Client: How can a nanobody grip a site that mixes greasy methionines and aromatic rings with charged side chains? My target is a bacterial SCP2 sterol-binding domain-containing protein.

Target: MSTPKDIFETRIANKTANADLQKKINAVFRFDLSGPQGGTWIVDFKPGTAGVRQAPEQAQCTVGLTDTDFLAMLDGQMDPTRAFMSGKIKVTGEMMLAMKLGQLFQ

Starting nanobody: QVQLVESGGGLVQAEGSLRLSCLVSGDVFIYANVGWYRQAPGKQREFVARIGLFGVIKYADSVRGRFTISKDNSKKTLYLQMGSLQPEDTAVYYCRLEFYDVYWGQGTQVTVSS

Predicted complex (target, then binder):
């Protein structure tokens, strides 16, 4: 099973390089993952600066969850809405931007 | 109190298209699982499609590729674009919102003639 680091540095990084996704999303996200395989990743979909960075930068929308919950959500084992309702996911900043993250979870 | 109002149902011939709308009276719309269920006469209500947080979408296998769910958060409106309609799609279509509690609309009739 892939780690969060592997996923950010391969699958998600590849998505940030996609010009159509950059235009559709055009925003910067921060993922704060807790747990043994956690960390802070910036997922940048802005044209000109797009990419993935492991850094504690400010972002327009911040998503917080455990490393294991992140993996479960990517595998389709966890519904994001229900996880949010149960307090497993915290979303702060521009909440409307969170609706664009579905491209990352397919 | 959350209220859901469906519209756009009607009579359509097979292979035709319809677009259903569901207007939602609350900001919870943005975060909730919102979706469509349908119930044909004599059958149990069944899942059709939903869209939730992060824009994650699910479809029933029977409608995948033919139906498209979407929403407009600024208008608090959920849509279902139904294409390639068949008589088996005939049902009352219900809008459903889930965010801690579950809310249902009153339904809109879709009738597909051969």
């Amino acid at each position: 099973m892939s780690t969060p680091k592997d996923i950010f540095e391969t699958r998600i990084a590849n998505k940030t390089a996609n010009a159509d996704l950059q235009k559709k999303i055009n925003a910067v996200f921060r993922f704060d993952l807790s747990g043994p395989q956690g960390g802070t990743w910036i997922v940048d979909f802005k044209p000109g600066t797009a990419g993935v960075r492991q850094a504690p930068e400010q972002a327009q929308c911040t998503v917080g969850l455990t490393d294991t919950d992140f993996l479960a959500m990517l595998d389709g084992q966890m519904d994001p809405t229900r996880a949010f309702m149960s307090g497993k996911i915290k979303v702060t900043g521009e909440m409307m931007l969170a609706m664009k993250l579905g491209q990352l979870f397919q | 109190q959350v209220q859901l109002v469906e519209s756009g149902g009607g009579l359509v011939q097979a292979e035709g298209s319809l677009r259903l709308s569901c207007l939602v009276s609350g900001d919870v719309f943005i975060y909730a699982n919102v979706g469509w269920y349908r119930q044909a006469p004599g059958k149990q209500r069944e899942f059709v499609a939903r869209i939730g947080l992060f824009g994650v979408i699910k479809y029933a296998d029977s409608v995948r590729g033919r139906f498209t769910i979407s929403k407009d958060n600024s208008k608090k409106t959920l849509y279902l674009q139904m294409g390639s309609l068949q008589p088996e799609d005939t049902a009352v279509y219900y809008c459903r919102l889930e965010f801690y509690d579950v809310y249902w609309g009153q339904g809109t009739q879709v009738t597909v003639s051969s």

Consultant: It has to cover the nonpolar surface of this largely helical site without stranding polar groups away from water or a partner. All structures and binding effects here are computed, and none of these binders has been made or assayed. Numbering runs sequentially along each chain, with no antibody scheme. Each variant is compared with the incumbent, the best design so far.

Client: What does Leu53→Val do in the binder's CDR2?

Consultant: The predicted effect is negative. Leucine lies against the target's Pro80, Thr81 and Phe84. Valine keeps the last two and the backbone hydrogen bond to Thr81, but gives up Pro80. The shorter side chain probably fills this space less well.

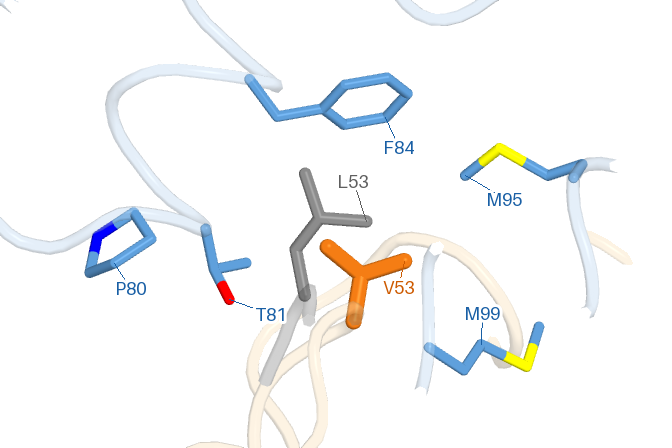
Leu53→Val near target Pro80, Thr81 and Phe84, with the old side chain gray, the new one orange and target residues blue. Throughout, dashed lines are the polar contacts of just the one model drawn; the text follows the consensus of the predictions, so the two can differ.

Client: And Ala32→Asn, in CDR1?

Consultant: Here the predicted effect is strongly negative. Alanine only grazes the target's Thr81, and with asparagine the nanobody has no reliable placement. There may be no room for a larger polar group, though so slight a contact cannot establish that.

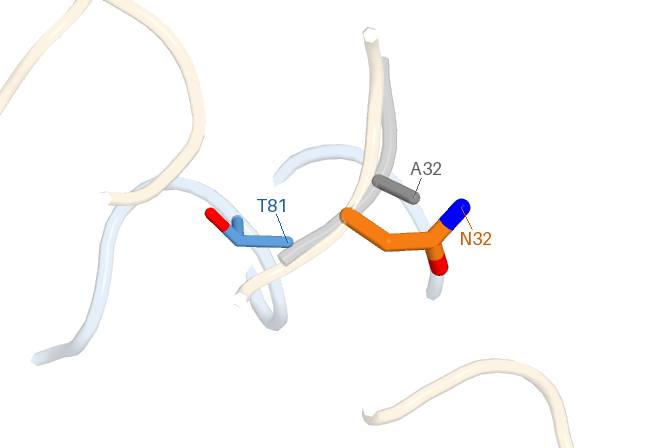
Ala32→Asn beside target Thr81.

Client: What about Phe54→Met, in CDR2?

Consultant: It has a large negative predicted effect. The phenylalanine sits in a hydrophobic pocket that includes the target's Met73, Pro80, Ile89, Val91, Leu101 and Phe105, while its backbone hydrogen-bonds to that of Gly102. Methionine yields no dependable model of the complex, suggesting that a flexible chain cannot replace the rigid ring.

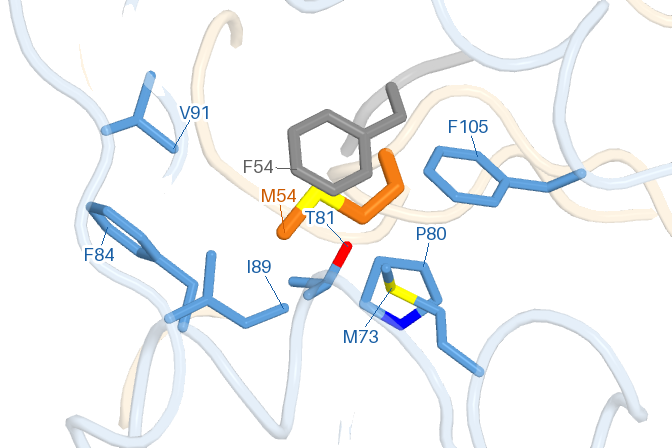
Phe54→Met, laid onto the earlier design's pose, among target Met73, Pro80, Ile89, Val91 and Phe105.

Client: How does Tyr31→Ile fare in CDR1?

Consultant: The predicted effect is positive, making this the incumbent. Tyrosine rests on the target's Met95. Isoleucine keeps that contact, reaches Phe84 and gains a backbone hydrogen bond to Thr81. A compact nonpolar side chain may let the loop settle closer.

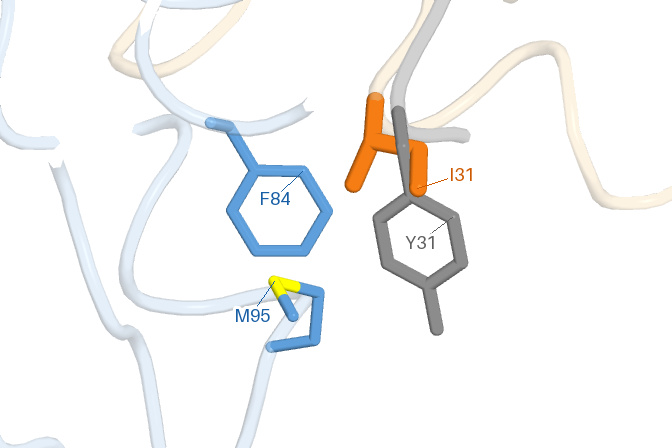
Tyr31→Ile with target Phe84 and Met95.

Client: What happens with Tyr100→Trp, in CDR3?

Consultant: The prediction is sharply negative. Tyrosine leans on the target's Met85 and hydrogen-bonds to its backbone, whereas tryptophan only leans on it. That need not explain so large a drop; the bulkier ring may simply be hard to accommodate.

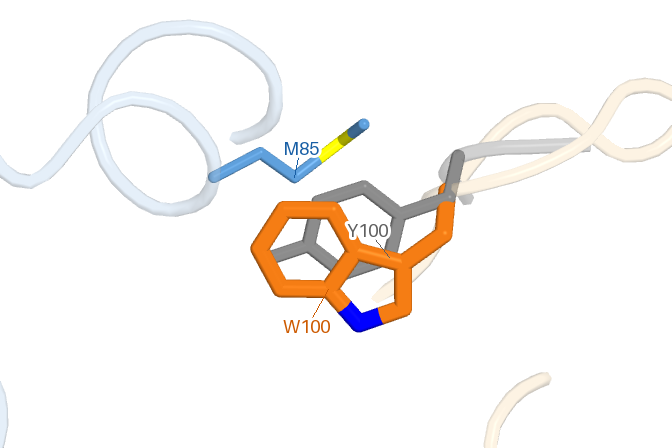
Tyr100→Trp next to target Met85.

Client: And Leu53→Phe, in CDR2?

Consultant: This mutation has a positive predicted effect and is carried forward. The backbone bond to the target's Thr81 and the contact with Phe84 remain, while the ring trades Pro80 for Met96, Ala98 and Met99. The binder's Phe54 also gains target Thr81 and Phe84. The broader nonpolar coverage seems to outweigh losses in CDR1, including Ile31's new hydrogen bond.

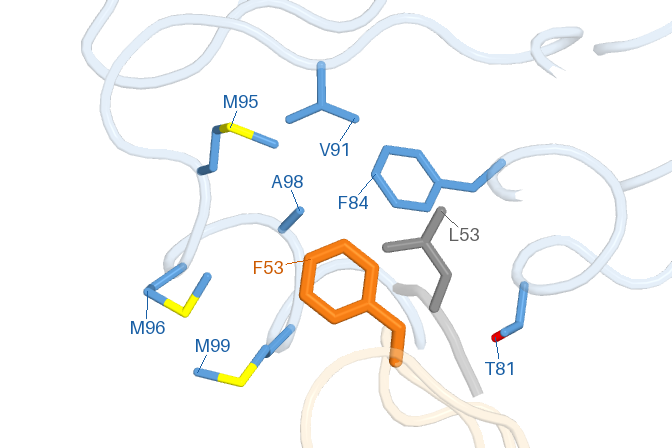
Leu53→Phe with target Thr81, Phe84, Met96, Ala98 and Met99.

Client: What comes of Arg50→Asn, also in CDR2?

Consultant: A negative predicted effect. Arginine forms a salt bridge with the target's Asp79, though it also sits near the like-charged Arg82. Short, neutral asparagine makes no lasting contact, so the bridge appears to be worth more than the repulsion costs.

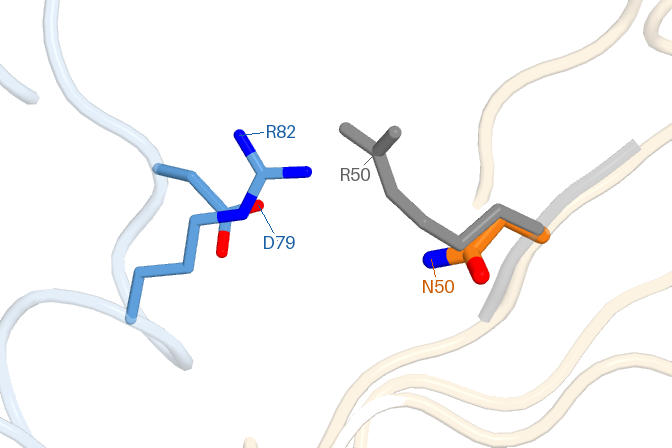
Arg50→Asn near target Asp79 and Arg82.

Client: How about Phe53→Gln?

Consultant: The predicted effect is heavily negative. The ring covers the target's Phe84, Met96, Ala98 and Met99, and with glutamine no trustworthy binding arrangement emerges. An amide would presumably shed water here and find little to bond with.

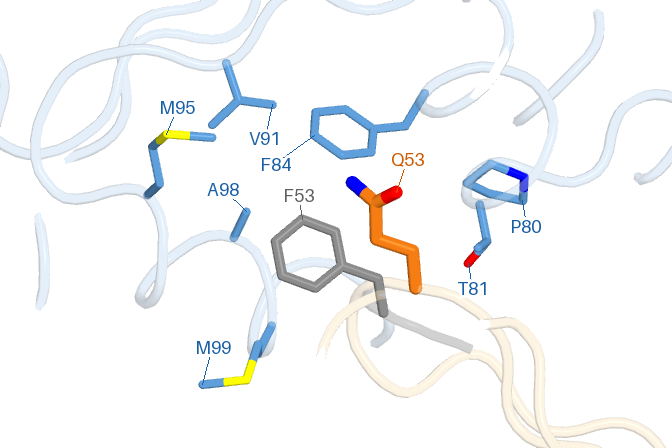
Phe53→Gln, laid onto the earlier design's pose, near target Phe84, Ala98 and Met99.

Client: And Phe54→Leu?

Consultant: That comes out negative in the predictions. Leucine retains the target's Pro80, Ala98, Leu101 and the Gly102 bond, and picks up Met73. But it loses Thr81, Phe84, Ile89, Val91 and Phe105, which suggests a partly filled pocket.

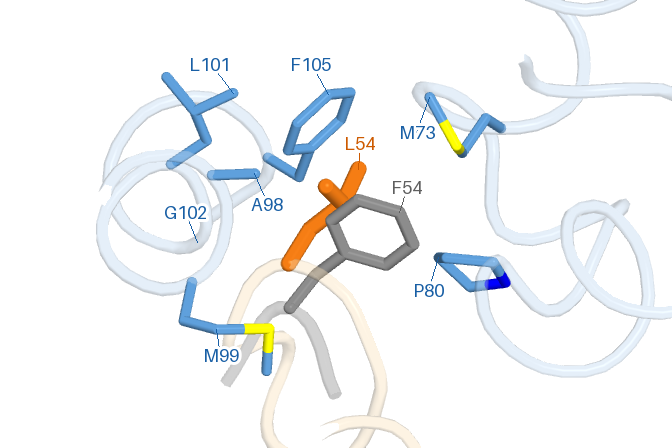
Phe54→Leu among target Met73, Pro80, Ala98, Leu101 and Phe105.

Client: What does Ile30→Val do in CDR1?

Consultant: The predicted effect is neutral, and the incumbent stays. Isoleucine just brushes the target's Met96 and Met99, and valine brushes only Met96. Such a marginal contact probably has little to lose.

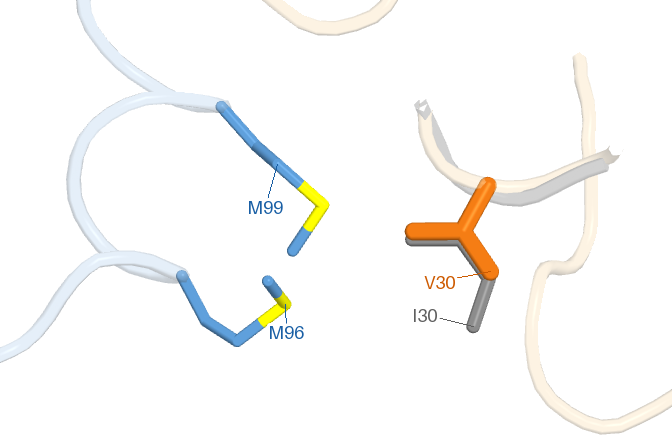
Ile30→Val beside target Met96 and Met99.

Client: What about Phe54→Trp?

Consultant: Its predicted effect is negative, and by a wide margin. Tryptophan keeps the bond to the target's Gly102 and reaches Val63 and Met73, but loses Pro80, Thr81, Phe84, Val91 and Ala98. The larger ring apparently cannot sit as phenylalanine does, so being aromatic is not enough.

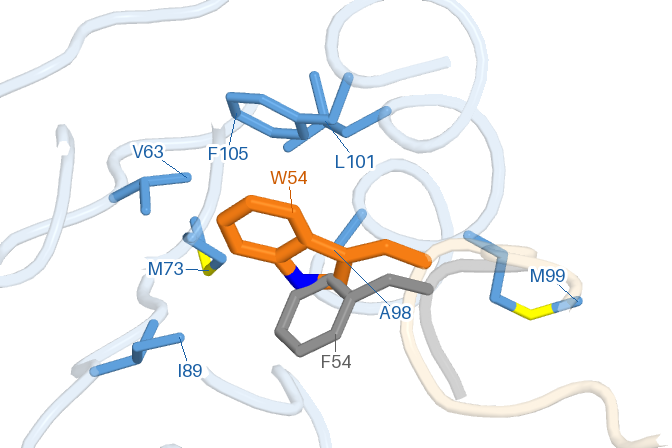
Phe54→Trp among target Val63, Met73, Ile89, Leu101 and Phe105.

Client: How does Asn33→Leu turn out in CDR1?

Consultant: The predicted effect is positive, and the variant becomes the incumbent. Asparagine hydrogen-bonds to the target's Asp79 and Thr81. Leucine gives up those bonds and nestles against Asp79, Thr81 and Arg82. Even polar residues have carbon atoms to pack against, which may compensate in this setting.

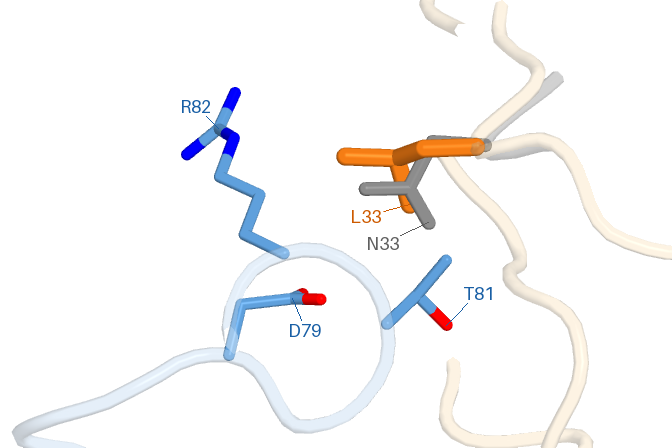
Asn33→Leu with target Asp79, Thr81 and Arg82.

Client: And Glu98→Asp, in CDR3?

Consultant: Negative, the predictions say. Both acids form a salt bridge with the target's Arg82, but glutamate also lies along Arg82 and Met85. Aspartate, one methylene shorter, loses that packing, so reach seems to matter as well as charge.

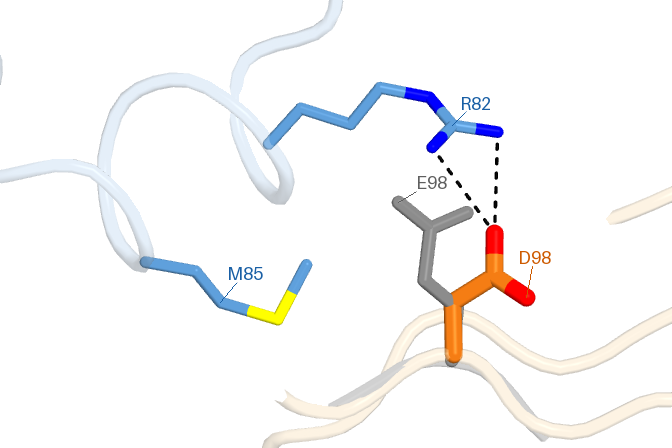
Glu98→Asp near target Arg82 and Met85.

Client: What happens with Tyr100→Asp?

Consultant: The predicted effect is essentially nil, so the incumbent is unchanged. Aspartate loses both the packing and the hydrogen bond with the target's Met85 and forms nothing stable instead. Those contacts look dispensable, which makes the missing bond an unlikely explanation for tryptophan's result.

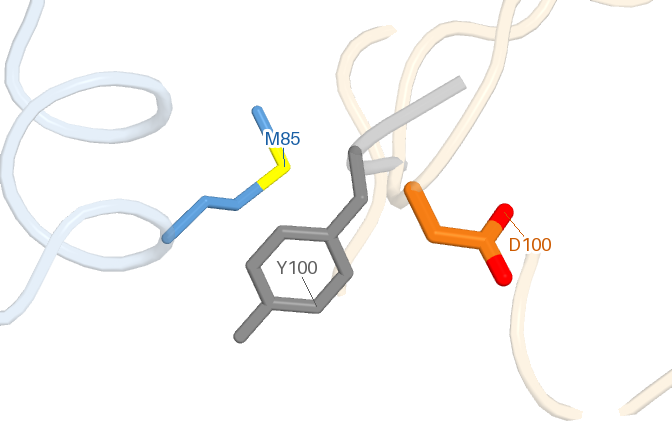
Tyr100→Asp next to target Met85.

Client: How about Phe54→Arg?

Consultant: The predicted effect is steeply negative, and the complex can no longer be modelled with confidence. Phenylalanine is surrounded by nonpolar target residues such as Ile89, Val91 and Leu101. Burying a charge there without a partner is likely to be costly.

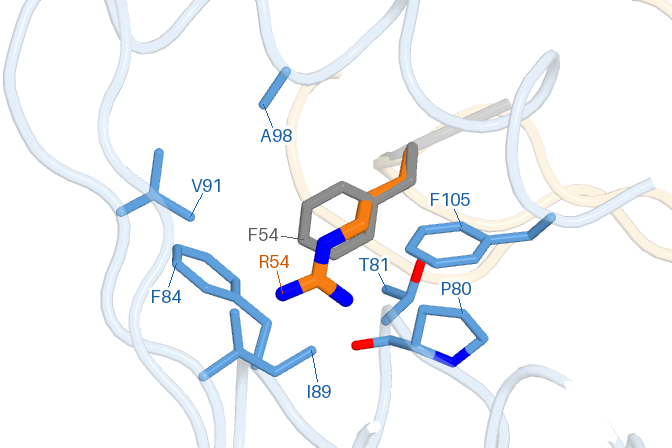
Phe54→Arg, laid onto the earlier design's pose, among target Pro80, Phe84, Ile89 and Val91.

Client: And Phe54→Ile?

Consultant: This has a strongly negative predicted effect. Of the ring's contacts, isoleucine keeps only the target's Pro80 and Leu101, along with the Gly102 backbone bond, and the nanobody shifts position. A side chain that branches so near the backbone probably cannot reach far enough into the pocket.

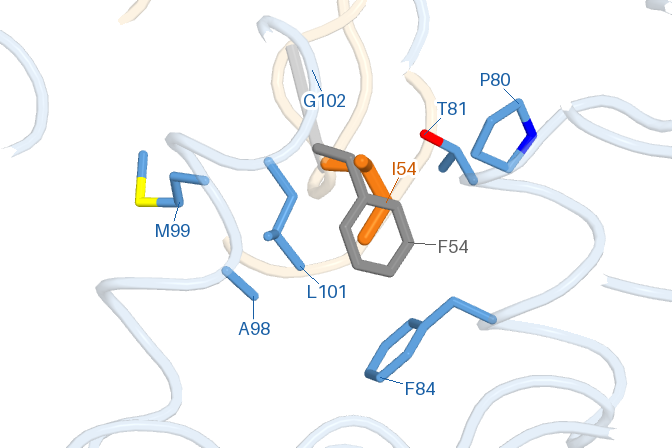
Phe54→Ile with target Pro80, Phe84, Ala98, Leu101 and Gly102.

Client: What about Leu33→Asn in CDR1 together with Phe99→Gly and Asp101→Gly in CDR3?

Consultant: Together their predicted effect is positive, and all three are kept. Asn33 regains its hydrogen bond to the target's Asp79 and still touches Thr81, but loses leucine's contact with Arg82. The binder's position 99 only skims target Met85 before and after, and its position 101 has no persistent contact either way.

Elsewhere, the binder's Ile31 gains target Phe84 and Met85, and its Phe54 gains Phe105. Its Phe53 loses target Met96, and its Ile57 loses a backbone bond to Gln106. The glycines may let the loops resettle, but no single mutation can be credited.

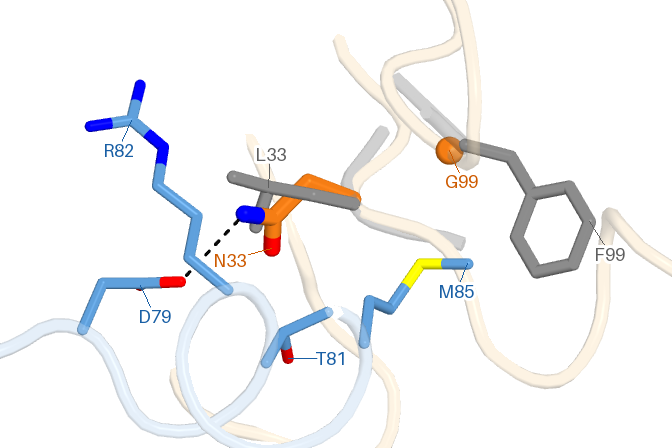
Leu33→Asn and Phe99→Gly with target Asp79, Thr81, Arg82 and Met85.

Client: Which design comes out best overall?

Consultant: That last variant, which is predicted to be far better than the start and has a confidently modelled interface. It carries Tyr31→Ile, Leu53→Phe, Phe99→Gly and Asp101→Gly, with position 33 back at asparagine.

Final nanobody: QVQLVESGGGLVQAEGSLRLSCLVSGDVFIIANVGWYRQAPGKQREFVARIGFFGVIKYADSVRGRFTISKDNSKKTLYLQMGSLQPEDTAVYYCRLEGYGVYWGQGTQVTVSS

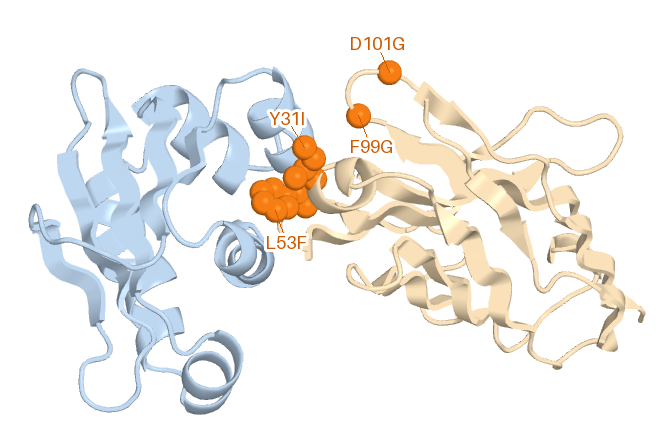
The whole final complex, with the target pale blue, the binder pale orange and side chains that differ from the start as orange spheres.

Client: So what does this target want from a binder?

Consultant: The predictions favor two adjacent phenylalanines in CDR2. The binder's Phe54 fills the pocket lined by target Pro80, Ile89, Val91, Leu101 and Phe105, and every replacement tried, whether aliphatic, flexible, larger or charged, does worse. Its Phe53 covers target Phe84, Ala98 and Met99, where smaller or polar side chains are disfavored. Backbone bonds to target Thr81 and Gly102 accompany the pair, and the binder's Ile31 extends the nonpolar contact.

At the charged edge, the predictions favor long, complementary side chains: the binder's Arg50 for target Asp79 and its Glu98 for target Arg82. Binder position 33 can take leucine or, alongside the CDR3 glycines, asparagine, and position 30 tolerates valine. The predictions argue against shortening either salt-bridge partner, and against asparagine at binder position 32 or tryptophan at 100.